Shaping a minibinder for a GntR family regulator

The target is a GntR family transcriptional regulator from Alphaproteobacteria, or one domain of it. Its site is largely helical and mixes charged and nonpolar side chains.

Target sequence: MVPLRQTRFNDLSLGITIDRPRSLVATVVERLRQAIIDAELALGSELSEAGLASMLGVSRTPIREALTILQQQGMVNIIPQRGTYVFFPTEQDIIDLCEYRIVLESRALSFAMARHRDETTTQLELALDMMDRARADGDPVAYSRADTVFHEAFIRNCRNRYLQEGFEQVAGQIATLRTHLSVPIAGAQDRSYIHHTEIVEAFRKGDILAIDAVLTDHILSTRKSYIEAMQEGLIKPPAVAARPPAGLGRFSS

Starting binder: SDEEEDRLVERFVEAFRATPEIDPDQANLDDFMADELRSLFRVLRRGARRKGQPFDLDDEDVYRKLKSFFRPYFKSDEAFDRFYDEFKRRLRR

In silico complex, binder last:
Amino acid sequence: MVPLRQTRFNDLSLGITIDRPRSLVATVVERLRQAIIDAELALGSELSEAGLASMLGVSRTPIREALTILQQQGMVNIIPQRGTYVFFPTEQDIIDLCEYRIVLESRALSFAMARHRDETTTQLELALDMMDRARADGDPVAYSRADTVFHEAFIRNCRNRYLQEGFEQVAGQIATLRTHLSVPIAGAQDRSYIHHTEIVEAFRKGDILAIDAVLTDHILSTRKSYIEAMQEGLIKPPAVAARPPAGLGRFSS
Amino acid sequence: SDEEEDRLVERFVEAFRATPEIDPDQANLDDFMADELRSLFRVLRRGARRKGQPFDLDDEDVYRKLKSFFRPYFKSDEAFDRFYDEFKRRLRR
């Protein structure tokens, strides 16, 4: 049984800390994970161990170890004798992932309402306020971070460790696609904001059927935007030799 | 108002930095965290207005919500409570 990992929102996200017991490898993992999520590292791009070691001021050993962990999280693909690449989704991967989100998030939201309604409401309202500020500031990456905080509030407060662990298997990929595929689609974040507002209102009212309907519609609208970004070439696929054979790696087995 | 939220953030950060039972590196609230903290106070003040009540750090609901977000940075409940008392003291000025 593995406990839910600490999230940037509750326990870890106050910038870089050296006083918390954290190995060098764990620090590198978190930095690279965040760089992928925030689109500092492009989907499908090759990662140079030497380049990353130089950038982060460490030897190549902790970089290599961190990339192994990131592969286990589905964030990179290490291809023997070829290189290491940020993951790149297929359209089918996007469809499958959004279906999985609907199943997990719909149940998590229902459990959060039953078990931690007041705290969940506050966390959803906080995320919604952060989204509104990101829109006013013209900062779509900050919007995506707040969007992740919004959806993870359901997971955090559902009080079901197996649901949380299942979501964690794909949490990095979900957050990454949210940034990389929603930012280039005009109006996608504005439509998303409307859905988030409706979810909060339905959550305050305790209207489980309305929440389920709005959340499902929101995720399907998100899927449509992601597929649009892929089909319009707004995200450039890697060279064929660099592309993982079956999409998001650990989901293809 | 924005000015009131800025004052709340300022006093919170001052109290956080002044509390000896916090991990010193965990007490480093950068500009990135200040925006989140400002948003949280805006939400809490909005919640008080919906209830027809003034925003009040002695309100048990406000205390619980702030504790929920920040308790992990303190060694104990008692350390958080000392921080919270210091925050209240600084805000009254």

All structures and outcomes here are model predictions, untested by experiment. The 93-residue binder meets the target mainly through helices 2 and 3. Each round changes the current lead, the best design so far.

Q: Would the E36Q/G47K variant bind less well than the starting design?

A: No, it is predicted to bind better and becomes the current lead. The binder docks differently. On helix 2, Q36 keeps glutamate's contact with target M130 without the charge, while K47 adds a salt bridge to target D118. Either could help.

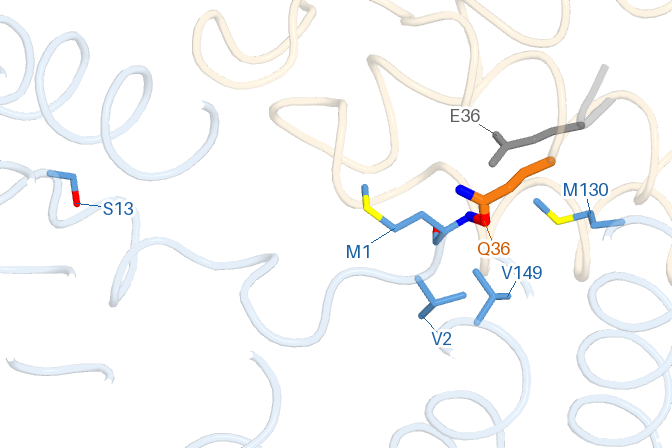
E36Q near target M130 and V149, with the old side chain gray, the new orange and target residues blue. In every panel, a dashed line is a polar contact in that particular model; the text counts only contacts that most of the models share.

Q: Would one anticipate weaker binding from F32Q, F69Y and Y73L?

A: Yes, far weaker binding is predicted, with no reliable docking. In the current lead, helix 2's F32 rests against target M130, R145 and V149. On helix 3, F69 meets target L126 and Y73 has no lasting contact. This round cannot separate the three changes.

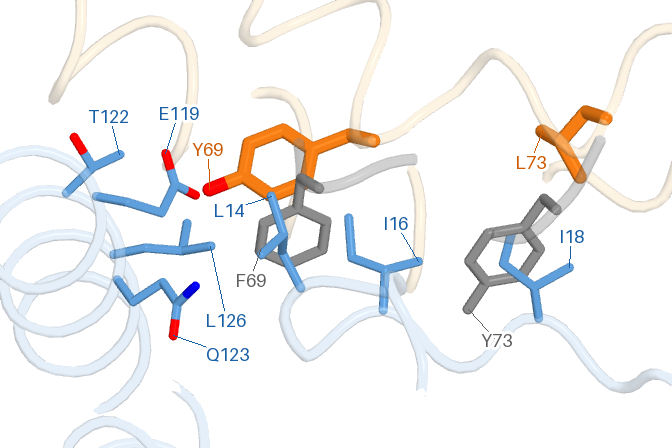
F69Y and Y73L near target L14, Q123 and L126.

Q: With F32E, R42H and F69I, would the complex be more or less stable?

A: Far less stable in the model, which finds no convincing placement. Two contacting rings disappear, along with the helix 2 arginine that paired with target D129. Any of these losses could matter.

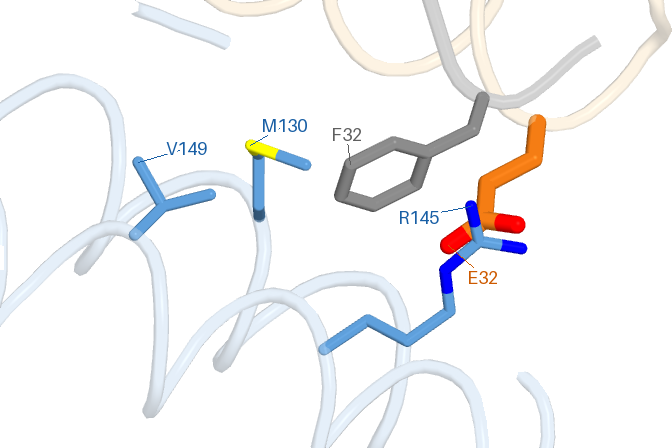
F32E, overlaid on the earlier placement, near target M130, R145 and V149.

Q: Could you check whether F32Q with K65H gives the target a stronger partner?

A: No, a far weaker one is predicted. Q32 only grazes target R145, and helix 3's H65 trades a salt bridge with target D118 for a hydrogen bond to T122. Every polar replacement of F32 so far accompanies a large loss, suggesting that its nonpolar packing matters.

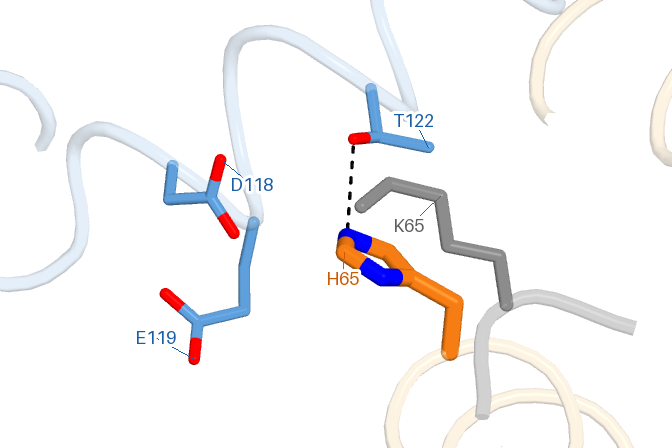
K65H near target D118, E119 and T122.

Q: Would the P24R/A27K variant bind less well than the current lead?

A: Yes, far less well, by prediction. Neither loop position holds the target before or after, so direct contacts offer no explanation. The binder does shift, and its D35 and S39 lose hydrogen bonds to target R133.

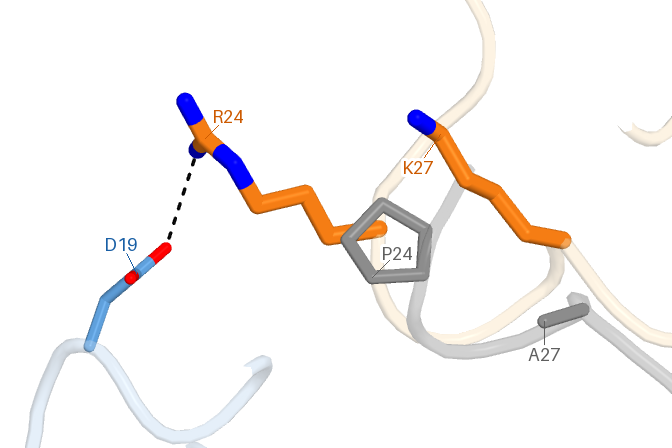
P24R and A27K near target D19.

Q: Would one anticipate weaker binding from R38N with R64P?

A: Yes, weaker binding is expected. N38 removes a positive charge near target R133, but P64 gives up salt bridges to target D118 and E119. Proline may also distort helix 3.

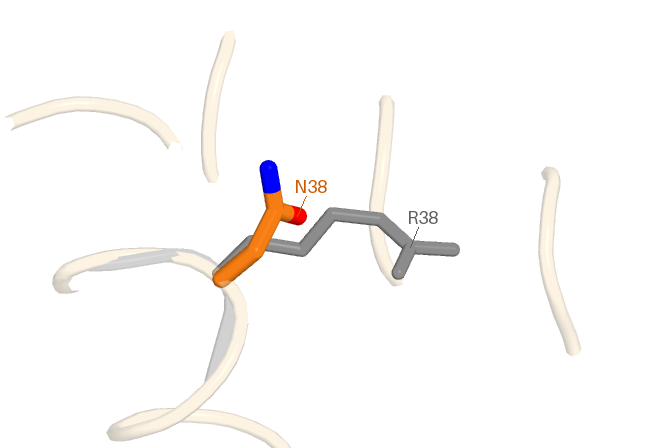
R38N, with the old binder overlaid on the new placement and no target residue close enough to draw.

Q: With L29F, R50E and K65H, would the complex be more or less stable?

A: More stable, as modelled, and this becomes the current lead. H65 replaces a salt bridge to target D118 with a hydrogen bond and nestles against target D118, E119 and T122. Neither loop residue F29 nor helix 2's E50 makes lasting contact. As the binder shifts, its Q36 reaches target V149 and its R46 pairs with target E125. No single change can claim the gain.

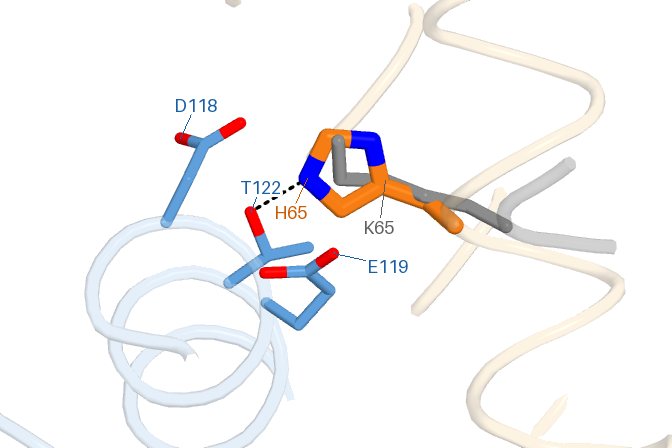
K65H beside target D118, E119 and T122.

Q: Could you check whether F16L with Q36N makes a stronger partner?

A: No, a much weaker one is predicted. The shorter N36 keeps target M130 but loses V149. Position 16, on helix 1, stays off the interface, though shrinking it might disturb the binder's fold.

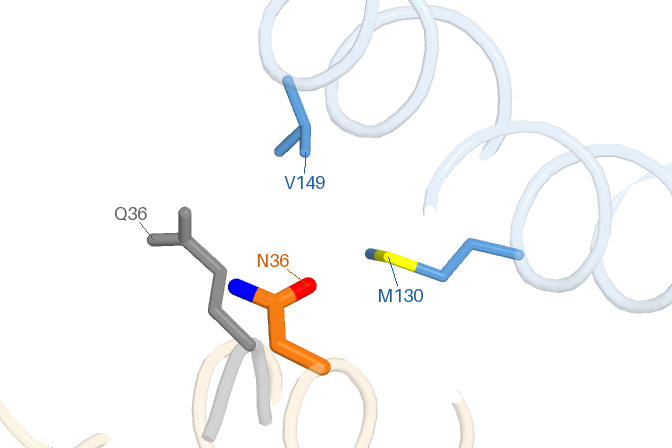
Q36N near target M130 and V149.

Q: Would the Q36Y/K47H/R64M variant bind less well?

A: No, predicted binding is about the same, so the current lead stays. Y36 adds contact with target L126, H47 turns a salt bridge with target E125 into a hydrogen bond, and M64 loses those with target D118 and E119. Gains and losses may cancel.

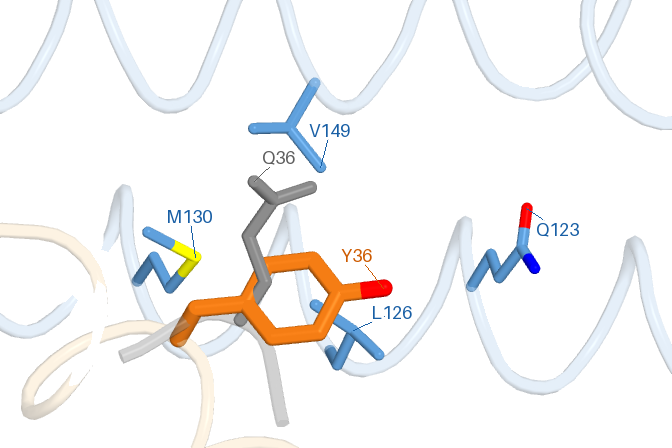
Q36Y near target L126, M130 and V149.

Q: Would one anticipate weaker binding from F32M with F69M?

A: No, comparable binding is expected, and neither change is kept. M32 retains only target R145, while M69 keeps target Q123 and L126 but loses R156. Flexible, nonpolar methionine seems an adequate substitute, although the reduced contacts do not show why.

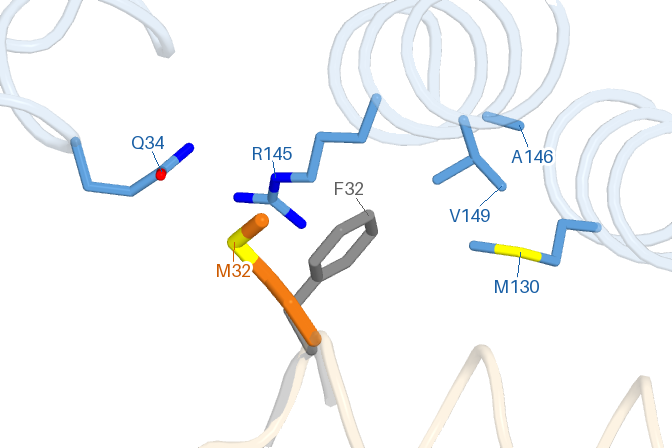
F32M near target M130, R145 and V149.

Q: With just F69Y and Y73L, would the complex be more or less stable?

A: More stable, by prediction, and both join the current lead. Y69 touches target Q123, L126 and R156 as phenylalanine did, and position 73 stays clear, so contacts leave the gain unexplained. This pair fared badly alongside F32Q, which implicates that change, though the lead then was different.

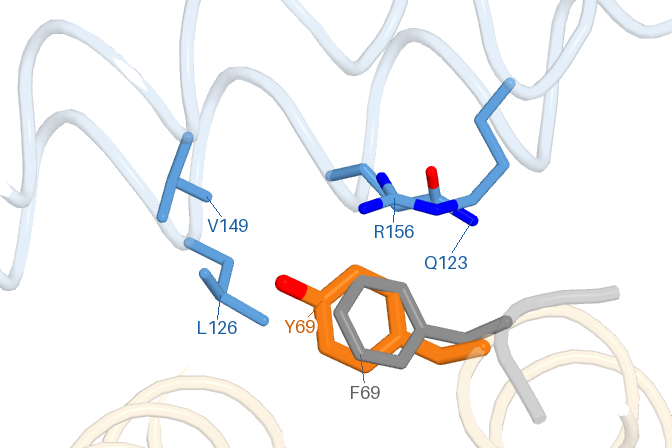
F69Y near target Q123, L126 and R156.

Q: Could you check whether T19R with D23T makes a stronger partner?

A: No, an equivalent one is predicted, and the current lead stays. The binder shifts, but neither loop position engages the target steadily before or after.

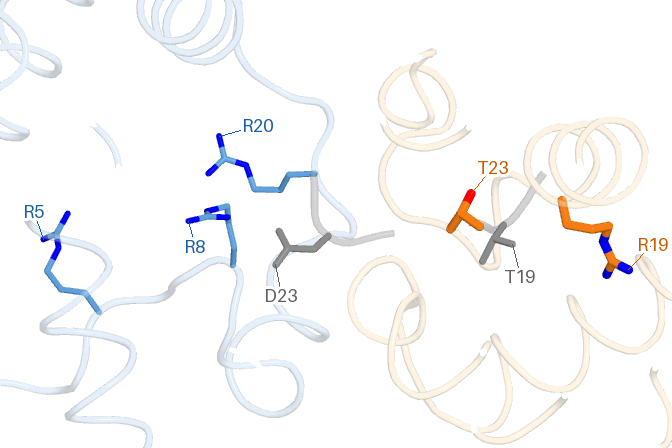
T19R and D23T near target R5, R8 and R20.

Q: Would the N28Y/L40N/H65Y variant bind less well?

A: Yes, far less well in the model, with no dependable docking. Loop residue N28 only brushed target R22, whereas helix 2's L40 lay against target L126. Polar asparagine probably suits that leucine poorly, and tyrosine might crowd H65's place beside target D118, E119 and T122.

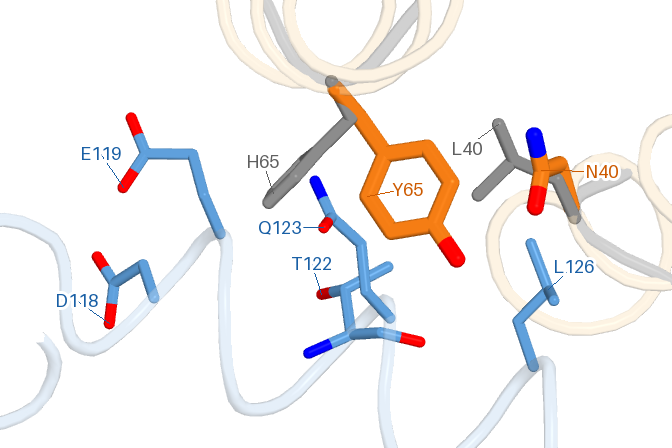
H65Y and L40N, overlaid on the earlier placement, near target D118, E119, T122 and L126.

Q: Would one anticipate weaker binding from N28D, F32D and Y69F?

A: Yes, much weaker binding is expected. D28 leaves target R22, D32 loses target M130 and V149, and F69 loses target R156. Short, charged aspartate plausibly cannot cover the nonpolar patch beneath F32, though its effect is not isolated.

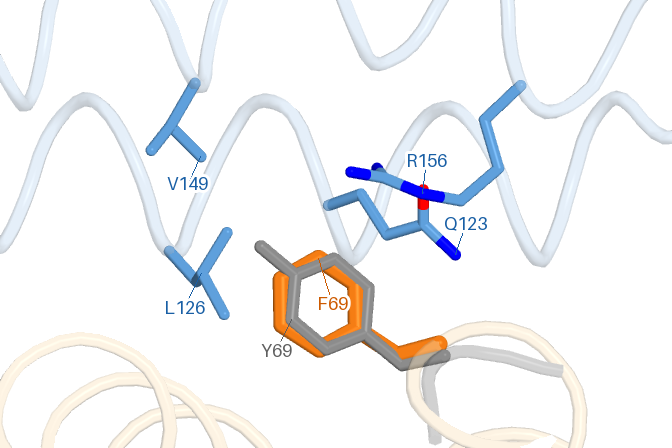
Y69F near target Q123, L126 and R156.

Q: With L40Q and Y69F, would the complex be more or less stable?

A: Far less stable, as computed, and the binder's placement becomes uncertain. Earlier leads docked with F69, so suspicion falls on replacing L40, the nonpolar partner of target L126, with a polar amide.

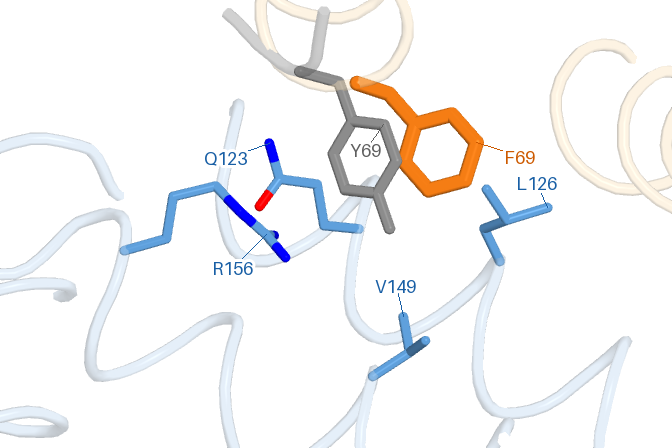
Y69F beside target Q123, L126, V149 and R156.

Q: Could you check whether P20T with Y69E makes a stronger partner?

A: No, a far weaker one is predicted. E69 forms a salt bridge with target R156 and hydrogen bonds with target Q123 and, through backbone, S13, but abandons target L126. These polar links may not repay the lost ring packing. Loop position 20 stays out of contact, yet could act indirectly.

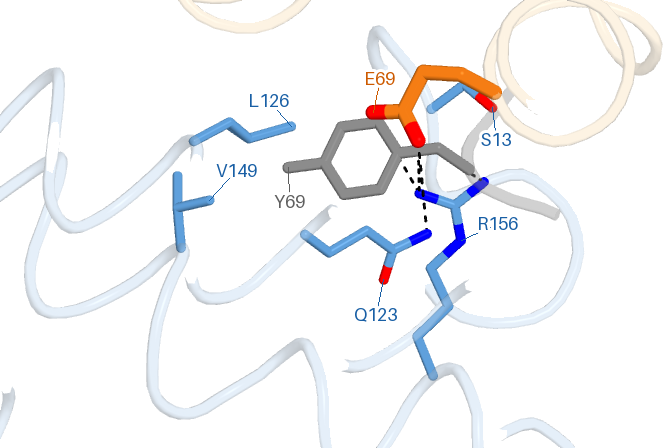
Y69E near target S13, Q123, L126 and R156.

Q: Would the P24Y/R42D variant bind less well?

A: Yes, predicted binding is far weaker, with no trustworthy arrangement. R42 formed a salt bridge with target D129, which aspartate would probably repel. P24 merely skimmed target R22, but replacing it might reshape the loop.

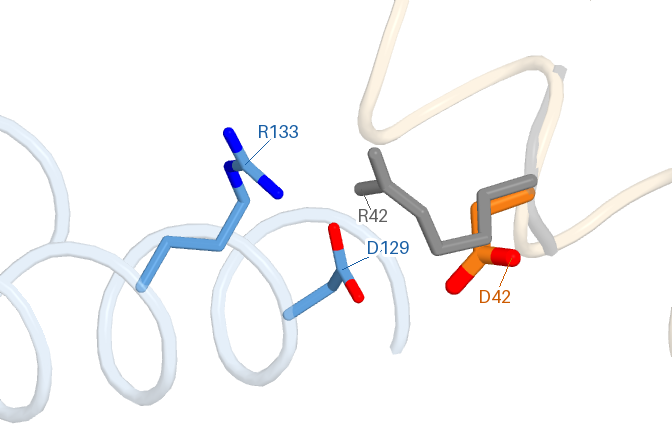
R42D, overlaid on the earlier placement, near target D129 and R133.

The best design carries L29F, E36Q, G47K, R50E, K65H, F69Y and Y73L. Its interface is modelled with confidence, and it is predicted to bind far better than the start.

Final binder: SDEEEDRLVERFVEAFRATPEIDPDQANFDDFMADQLRSLFRVLRRKAREKGQPFDLDDEDVYRHLKSYFRPLFKSDEAFDRFYDEFKRRLRR

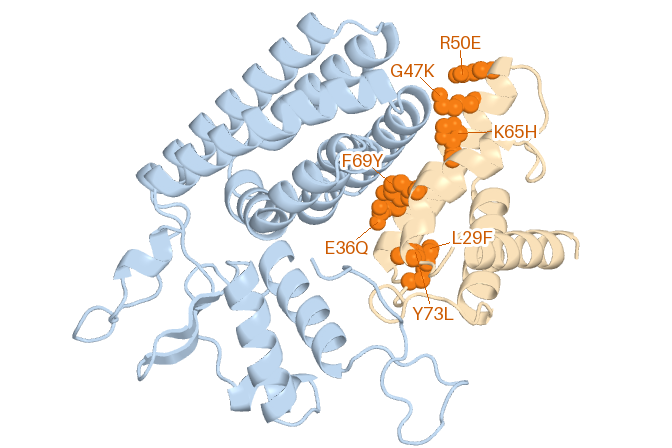
The final complex, with the target pale blue, the binder pale orange and side chains that differ from the start as orange spheres.

The predictions favor a binder that covers target L126, M130 and V149 with uncharged side chains. That means a large nonpolar residue at binder position 32, leucine at 40, glutamine's reach at 36 and tyrosine at 69. Methionines at 32 and 69 appear to serve about as well as phenylalanines.

Around this patch, they favor positive or polar partners for the target's acidic residues: binder R42 and S39 for target D129, binder R46 and K47 for target E125, and binder R64 and H65 for the region around target D118 and E119. Binder S68 adds a hydrogen bond to target Q123.

They argue against polar or acidic residues at binder position 32, amides at 40, acids at 42 or 69, asparagine at 36 and proline at 64, although each was tried alongside other changes. Even loop positions away from the interface, such as 24 and 27, cannot be assumed free to vary.